The target is a GGDEF domain-containing protein from Ferroacidibacillus organovorans.

Target sequence: MEQTRIFQALNRSVEMNGDAPLSIAIFDIDNFKEINDSFGHAVGDKVLQEISRRVIASFDPLIEVYFARYGGEEFVLATRNNVEGFIQWCERIRLEIAGTPVQASQQAIPVTVSVGITSQFQHIESNLISRMLQEADEAMYHAKRSGKNRTMCM

Starting minibinder sequence: MSEEELEEEIKEMIEKVEEEANREIEELKRERGEVSDEELREVKEKAYERMGKVLDEFAEEHGVKIMPLFHFKKGEISVDFSLERKKEER

A model of the two together, with the target as the first chain:
């Protein structure tokens, strides 16, 4: 179940810290099937590893962050701090991925991601995390339909 | 190997990586009184890389998919996971 652990962790965080803001972003690698088809699954796995490394390297170490794979080529980021900074982080990550090809098997592989972000500032709902994950997913899907390699906020 | 046995082995591997990373952070704090942002980032990157190697090797050996969840805090790293069996050859 791709969201079981992150869903549980975020629900616990909300229960313990109810009124703090929560932001969720979903990143999805654009055209990942084409990368696998063109370069093989071993290269695709290295692309996933390198994108994950870049995401982790970009975190402010003072900020509490949840980070998980959300599917085969999707990643989820979540934080209870600094909503405006979070959007800017996601945008910087997206732009760096787009601007710096992934080096794998002696090849420079162009990669982009599409990103969906949602934030909640007030009042706990019983289905908050489920709704926020759905909102972020819908925003990410909108980014893909709008041309990929972009961020949409809801 | 049963799903319970797989999960138990994965937990042990995760705990070793977590303990190593968190011990490194504590040693830096003890030696200097504080840990710089760069030192924390380096420990987190190293833990992520080591976790990925250990879990990917195990996953390939046993035909499973392991998806780690990382929770990064100042001064601490914790990791949980979900386990799926890969789609079997027919």
């Amino acid at each position: 179940m791709e969201q079981t652990r992150i869903f549980q962790a975020l629900n616990r965080s909300v229960e313990m810290n109810g009124d703090a803001p929560l932001s969720i972003a979903i990143f999805d690698i654009d055209n990942f099937k084409e990368i696998n088809d063109s370069f093989g699954h071993a290269v695709g796995d290295k692309v996933l590893q390198e994108i994950s490394r870049r995401v982790i390297a970009s975190f402010d170490p003072l900020i509490e962050v949840y980070f998980a794979r959300y599917g085969g080529e999707e990643f989820v980021l979540a934080t209870r701090n600094n909503v405006e900074g979070f959007i800017q982080w996601c945008e910087r990550i997206r732009l760096e991925i787009a601007g710096t090809p992934v080096q794998a098997s002696q090849q420079a592989i162009p990669v982009t991601v599409s990103v969906g972000i949602t934030s909640q500032f007030q009042h706990i709902e019983s289905n908050l995390i489920s709704r926020m994950l759905q909102e972020a997913d819908e925003a990410m899907y909108h980014a893909k339909r709008s041309g990929k390699n972009r961020t949409m906020c809801m | 190997m049963s799903e319970e046995e797989l999960e138990e082995e994965i937990k042990e591997m995760i705990e070793k990586v977590e303990e190593e990373a968190n011990r490194e952070i504590e040693e830096l704090k003890r030696e200097r009184g504080e840990v710089s942002d760069e030192e924390l980032r380096e420990v987190k990157e190293k833990a992520y890389e080591r976790m990925g190697k250990v879990l990917d090797e195990f996953a390939e050996e046993h035909g499973v998919k392991i998806m780690p969840l990382f929770h990064f805090k100042k001064g601490e790293i914790s990791v949980d996971f979900s386990l799926e069996r890969k789609k079997e050859e027919r």

Every structure and binding outcome here is computed rather than measured.

## Variant 1: position 69

Q: The binder's Leu69, on its first strand, rests against target Ile6 and Ala68. Does mutating leucine 69 to tyrosine make a better binder?

A: No, a far worse one is predicted. No reliable bound arrangement emerges, so we can only infer that the larger, polar-tipped ring fits this nonpolar spot poorly. Leucine stays.

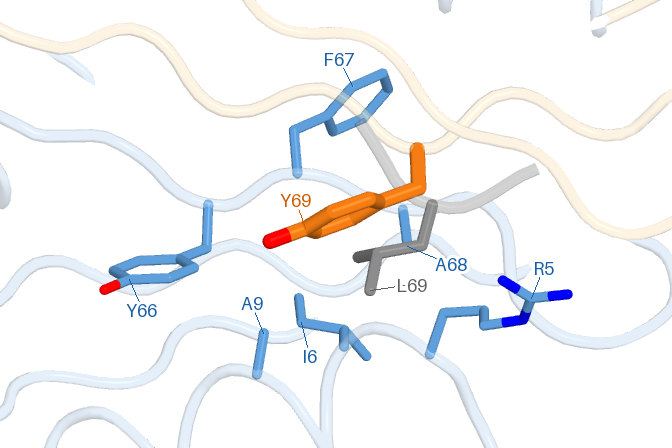
Leucine 69 to tyrosine, with the old side chain gray, the new one orange, and target residues, including Ile6 and Ala68, blue. In every panel, a dashed line is a polar contact in that particular model; some don't hold up in repeat predictions, and the text doesn't count them.

## Variant 2: positions 45, 70 and 82

Q: Binder Glu45 touches target Ala57, binder Phe70 meets target Phe67 through packing and a backbone hydrogen bond, and binder Ser82 lies against target Arg5. Is binding up, down or flat after glutamate 45 to aspartate, phenylalanine 70 to methionine and serine 82 to asparagine?

A: Far down, in the prediction. The complex is too uncertain to interpret, and this variant cannot assign blame to any one mutation. None is kept.

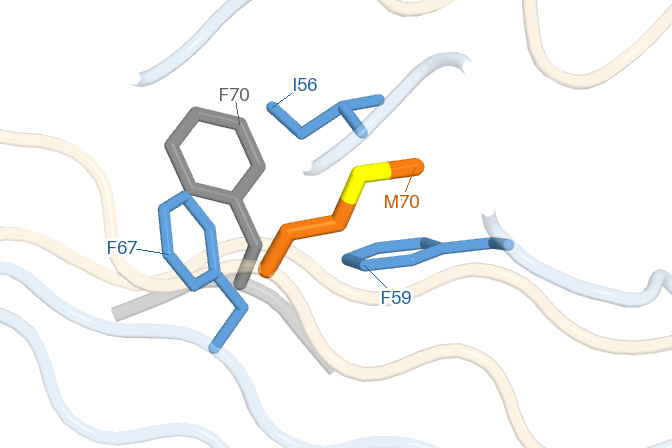
Phenylalanine 70 to methionine, with target Ile56, Phe59 and Phe67.

## Variant 3: position 41

Q: Arg41, on the binder's second helix, touches target Ala57 and Pro61 and hydrogen-bonds to that alanine's backbone. Does arginine 41 to leucine reduce affinity?

A: No, it leaves predicted affinity about as it is. Leucine gives up the hydrogen bond and sits against target Ile56 and Ala57. Elsewhere, binder Asp80 gains a salt bridge to target Arg12, while binder Leu69 leaves target Ile6. The gains and losses may cancel. Arginine stays.

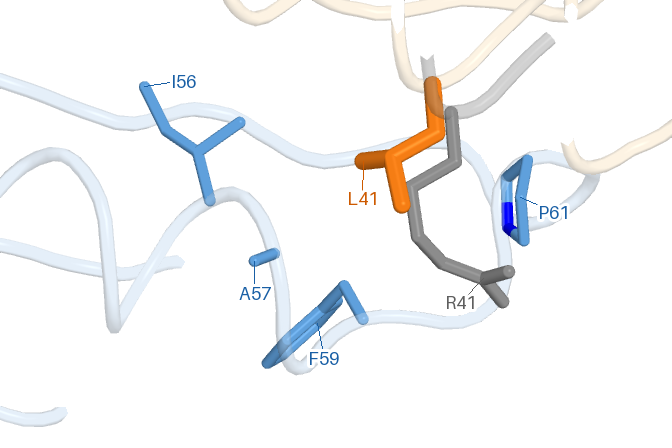
Arginine 41 to leucine, with target Ile56, Ala57 and Pro61.

## Variant 4: position 69

Q: Return to binder Leu69, against target Ile6 and Ala68. Is the binder worse after leucine 69 to isoleucine than the best design so far?

A: No, it is predicted to bind about the same. Isoleucine retains only the Ala68 contact, and binder Lys44 loses its hydrogen bond to the backbone of target Pro61. A nonpolar side chain of leucine's size seems tolerated, but the mutation is not kept.

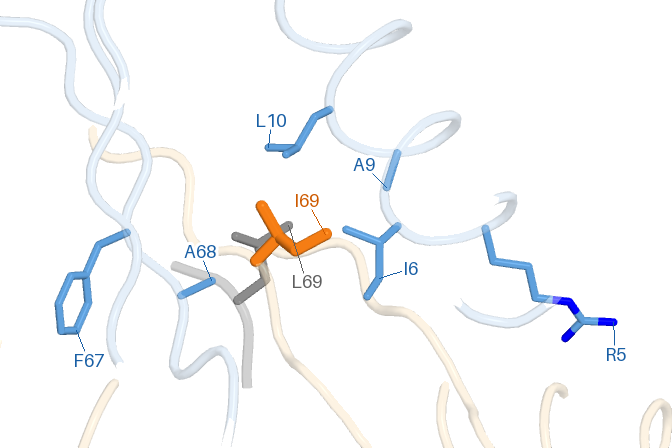
Leucine 69 to isoleucine, with target Ile6, Ala9, Leu10 and Ala68.

## Variant 5: position 71

Q: His71, on the binder's first strand, lies against target Glu64 and Tyr66 and hydrogen-bonds to both. If we mutate histidine 71 to tryptophan, does binding suffer?

A: Yes, predicted binding suffers badly, and the binder finds no dependable placement. Tryptophan is bulkier and lacks one of histidine's ring nitrogens, so it probably cannot reproduce that polar fit. Histidine stays.

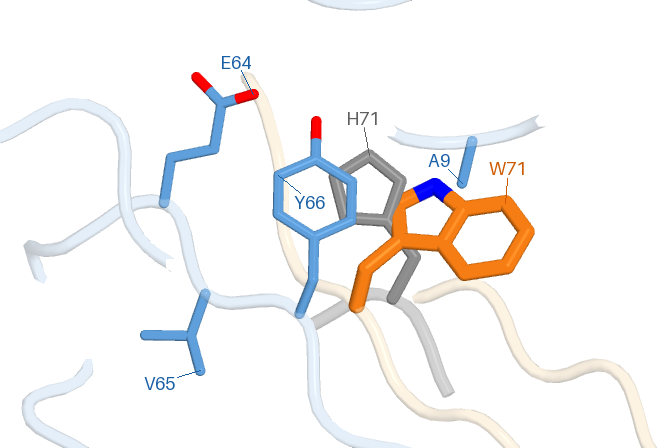
Histidine 71 to tryptophan, with target Glu64, Val65 and Tyr66.

## Variant 6: positions 65, 71 and 81

Q: On the binder's strands, Lys65 grazes target Gly72, His71 bonds to target Glu64 and Tyr66, and the Phe81 backbone hydrogen-bonds to target Arg5. In what direction, if any, do lysine 65 to arginine, histidine 71 to tryptophan and phenylalanine 81 to methionine move binding?

A: Steeply downward, as computed, leaving no trustworthy contacts to read. Tryptophan alone produces a large loss in variant 5, so it could account for this one. The effects of the other mutations are unknown, and all three are dropped.

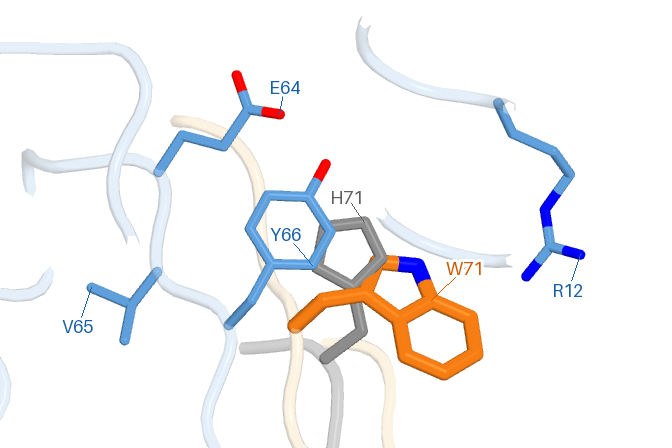
Histidine 71 to tryptophan, with target Arg12, Glu64 and Tyr66.

## Variant 7: position 73

Q: Lys73, on the binder's first strand, leans on target Glu64. Does lysine 73 to arginine make a better binder?

A: No, it is predicted to be little different. Arginine keeps the positive charge and the contact, which may be why. Binder Asp56 gains a hydrogen bond to target Gln49, while binder Lys44, Tyr48 and Lys74 shed contacts. Lysine stays.

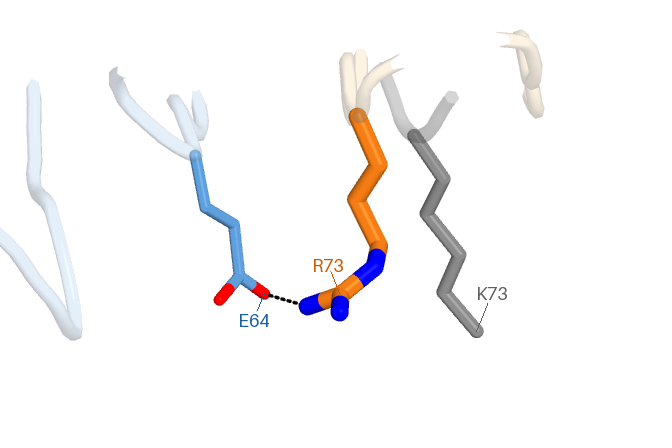
Lysine 73 to arginine, with target Glu64.

## Variant 8: position 67

Q: Met67, on the binder's first strand, only brushes target Glu2. Up, down or flat: where is binding after methionine 67 to valine?

A: Up, by prediction. Valine settles against target Tyr70, and the binder shifts. Its Lys65 forms a salt bridge with target Glu2, and its Leu69 trades target Ala68 for Ala9 and Leu10. Its Lys44 loses the hydrogen bond to target Pro61, and its Asp80 a salt bridge to target Arg5. Valine's branched shape suits strands and may seat this one better. The mutation is carried forward.

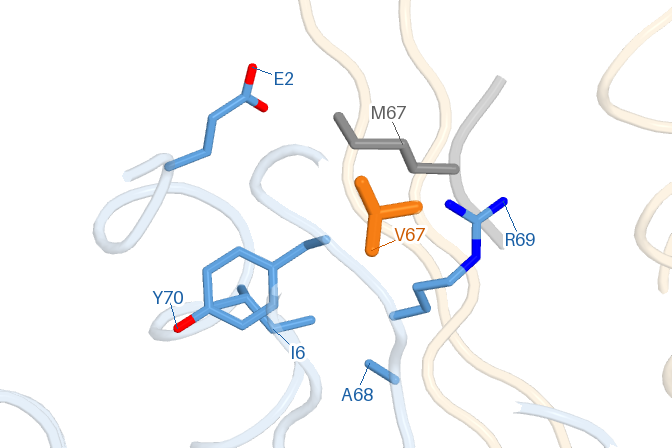
Methionine 67 to valine, with target Glu2, Ile6 and Tyr70.

## Variant 9: position 45

Q: Glu45, on the binder's second helix, now lies against target Arg53 and forms a salt bridge with it. Does glutamate 45 to isoleucine reduce affinity?

A: No, it raises predicted affinity. Isoleucine touches target Arg53, Ile56 and Ala57, and binder Arg41 gains contact with target Pro61. Covering this largely nonpolar patch of target helix apparently outweighs the lost salt bridge. Ile45 joins Val67 in the best design so far.

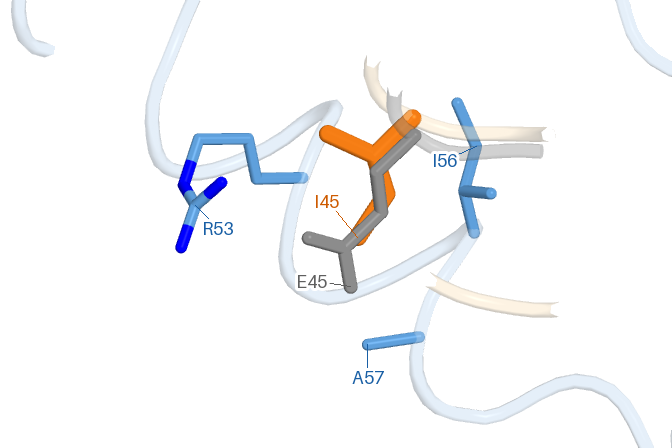
Glutamate 45 to isoleucine, with target Arg53, Ile56 and Ala57.

## Variant 10: position 52

Q: Gly52, on the same binder helix, has no lasting contact with the target. Is the binder worse after glycine 52 to alanine?

A: Yes, it is predicted to bind far worse. Alanine makes no lasting contact either. Binder Val67 loses target Tyr70, while binder Phe70 gains packing against target Phe67. These changes hardly explain so large a loss, though the added methyl might crowd the binder's own fold. Glycine stays.

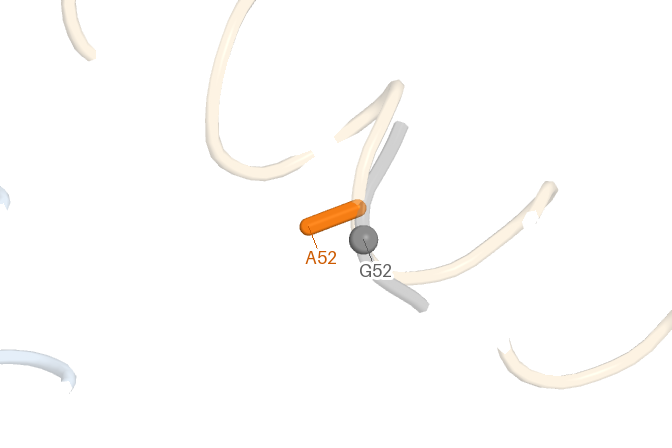
Glycine 52 to alanine, with no target residue near enough to draw.

## Variant 11: position 89

Q: Glu89 sits in a loop near the binder's end, without a regular partner on the target. Does binding suffer with glutamate 89 to histidine?

A: No, it is expected to hold steady, probably because histidine does not engage the target either. Binder Lys74 picks up contact with target Leu62, to no clear benefit. The variant is set aside.

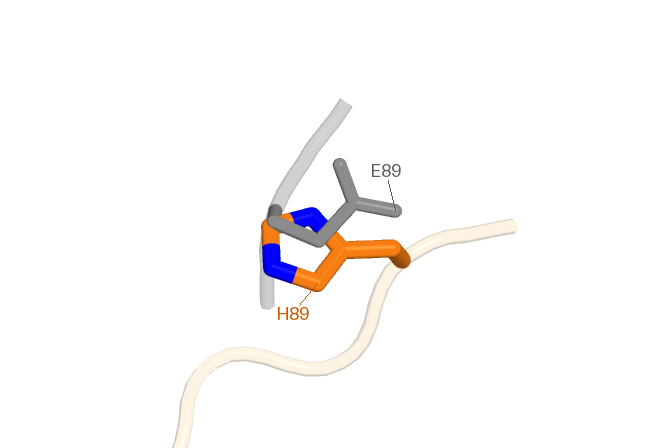
Glutamate 89 to histidine, with the old binder laid onto the new placement and no target residue near enough to draw.

## Variant 12: position 70

Q: Phe70, on the binder's first strand, pairs backbone to backbone with target Phe67. Which way, if any, does phenylalanine 70 to methionine alone move binding?

A: Sharply downward, in the prediction. The backbone hydrogen bond survives, so the contacts do not explain the drop. Perhaps the rigid ring braces the strand as flexible methionine cannot. This mutation may also contribute to the loss in variant 2. Phenylalanine stays.

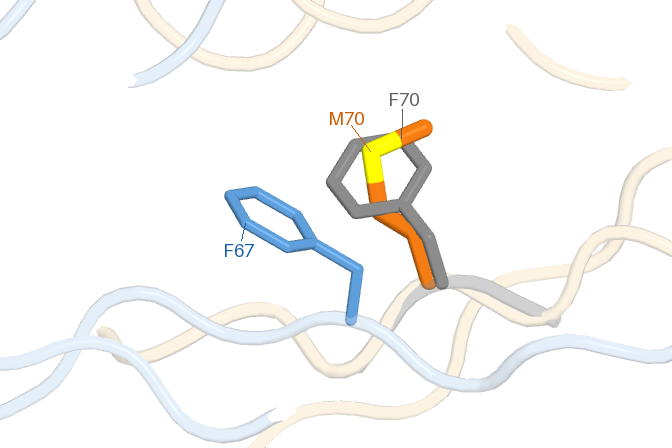
Phenylalanine 70 to methionine, with target Phe67.

## Variant 13: position 74

Q: Lys74, in the loop after the binder's first strand, skims target Pro61 and Leu62. Does lysine 74 to leucine make a better binder?

A: No, a worse one, as modelled. Leucine does nestle against target Leu62, so an added nonpolar contact is no guarantee of improvement. The cause is unclear, but a bulky branched side chain may suit this loop poorly. Leucine is dropped.

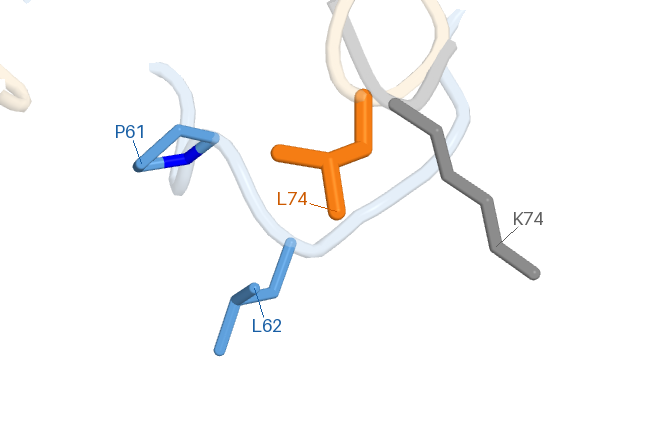
Lysine 74 to leucine, with target Pro61 and Leu62.

## Variant 14: position 45

Q: Binder Ile45 covers target Arg53, Ile56 and Ala57. Is binding up, down or flat after isoleucine 45 to arginine?

A: Predicted binding is far down. Arginine scarcely reaches target Ile56, and the binder shifts. Its Leu69 and Phe70 gain contacts, but its Arg41 loses the hydrogen bond to target Ala57, its Tyr48 leaves target Phe67, and its Val67 leaves target Tyr70. Lost nonpolar packing and repulsion from target Arg53 are likely causes. Isoleucine stays.

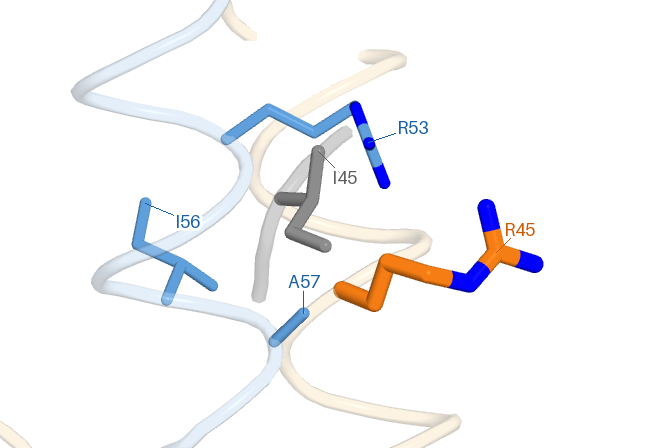
Isoleucine 45 to arginine, with target Arg53, Ile56 and Ala57.

## Variant 15: positions 44, 74 and 89

Q: Lys44, on the binder's second helix, grazes target Ile56 and Pro61. Binder Lys74 skims target Pro61 and Leu62, and binder Glu89 has no regular target partner. Do lysine 44 to tyrosine, lysine 74 to glycine and glutamate 89 to histidine together reduce affinity?

A: No, they raise predicted affinity, even though binder Asp37 comes close to the like-charged target Asp60. Tyrosine lies across target Ile56, Phe59 and Pro61, plausibly burying nonpolar surface. Glycine forms a backbone-to-backbone hydrogen bond with target Pro61, perhaps allowed by its flexibility. Histidine stays off the interface and changes little alone, so the gain probably comes from position 44, position 74 or both. All three are kept.

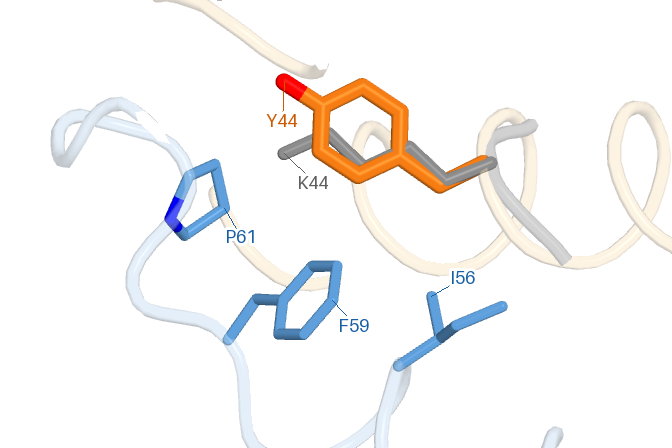
Lysine 44 to tyrosine, with target Ile56, Phe59 and Pro61.

## What the target wants

The best design overall carries Tyr44, Ile45, Val67, Gly74 and His89, and is predicted to bind far better than the start.

Final sequence: MSEEELEEEIKEMIEKVEEEANREIEELKRERGEVSDEELREVYIKAYERMGKVLDEFAEEHGVKIVPLFHFKGGEISVDFSLERKKEHR

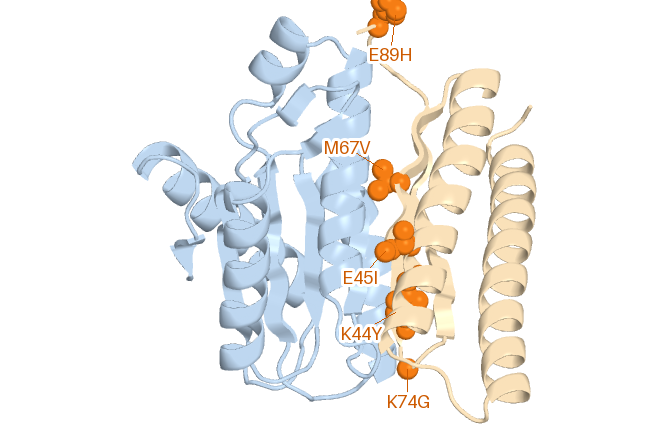
The whole final complex, with the target pale blue, the binder pale orange, and side chains that differ from the start as orange spheres.

The predictions favor a binder that presents a helix and a strand. On the helix, aromatic Tyr44 and Tyr48 and nonpolar Ile45 cover the surface around target Ile56. At the edges of that patch, binder Arg41 hydrogen-bonds to the target backbone and binder Glu49 pairs with target Arg53.

Along the strand, the backbones of binder Phe70 and Phe72 pair with target Phe67 and Val65, and binder Gly74 extends the bonding to target Pro61. The favored binder side chains are a compact branched one at 67, a leucine-sized nonpolar one at 69, phenylalanine at 70, and histidine at 71, facing target Glu64 and Tyr66.

The predictions argue against tyrosine at binder position 69, methionine at 70, tryptophan at 71, leucine at 74 and arginine at 45. They also favor keeping the binder's Gly52, where even alanine is costly despite making no lasting contact with the target.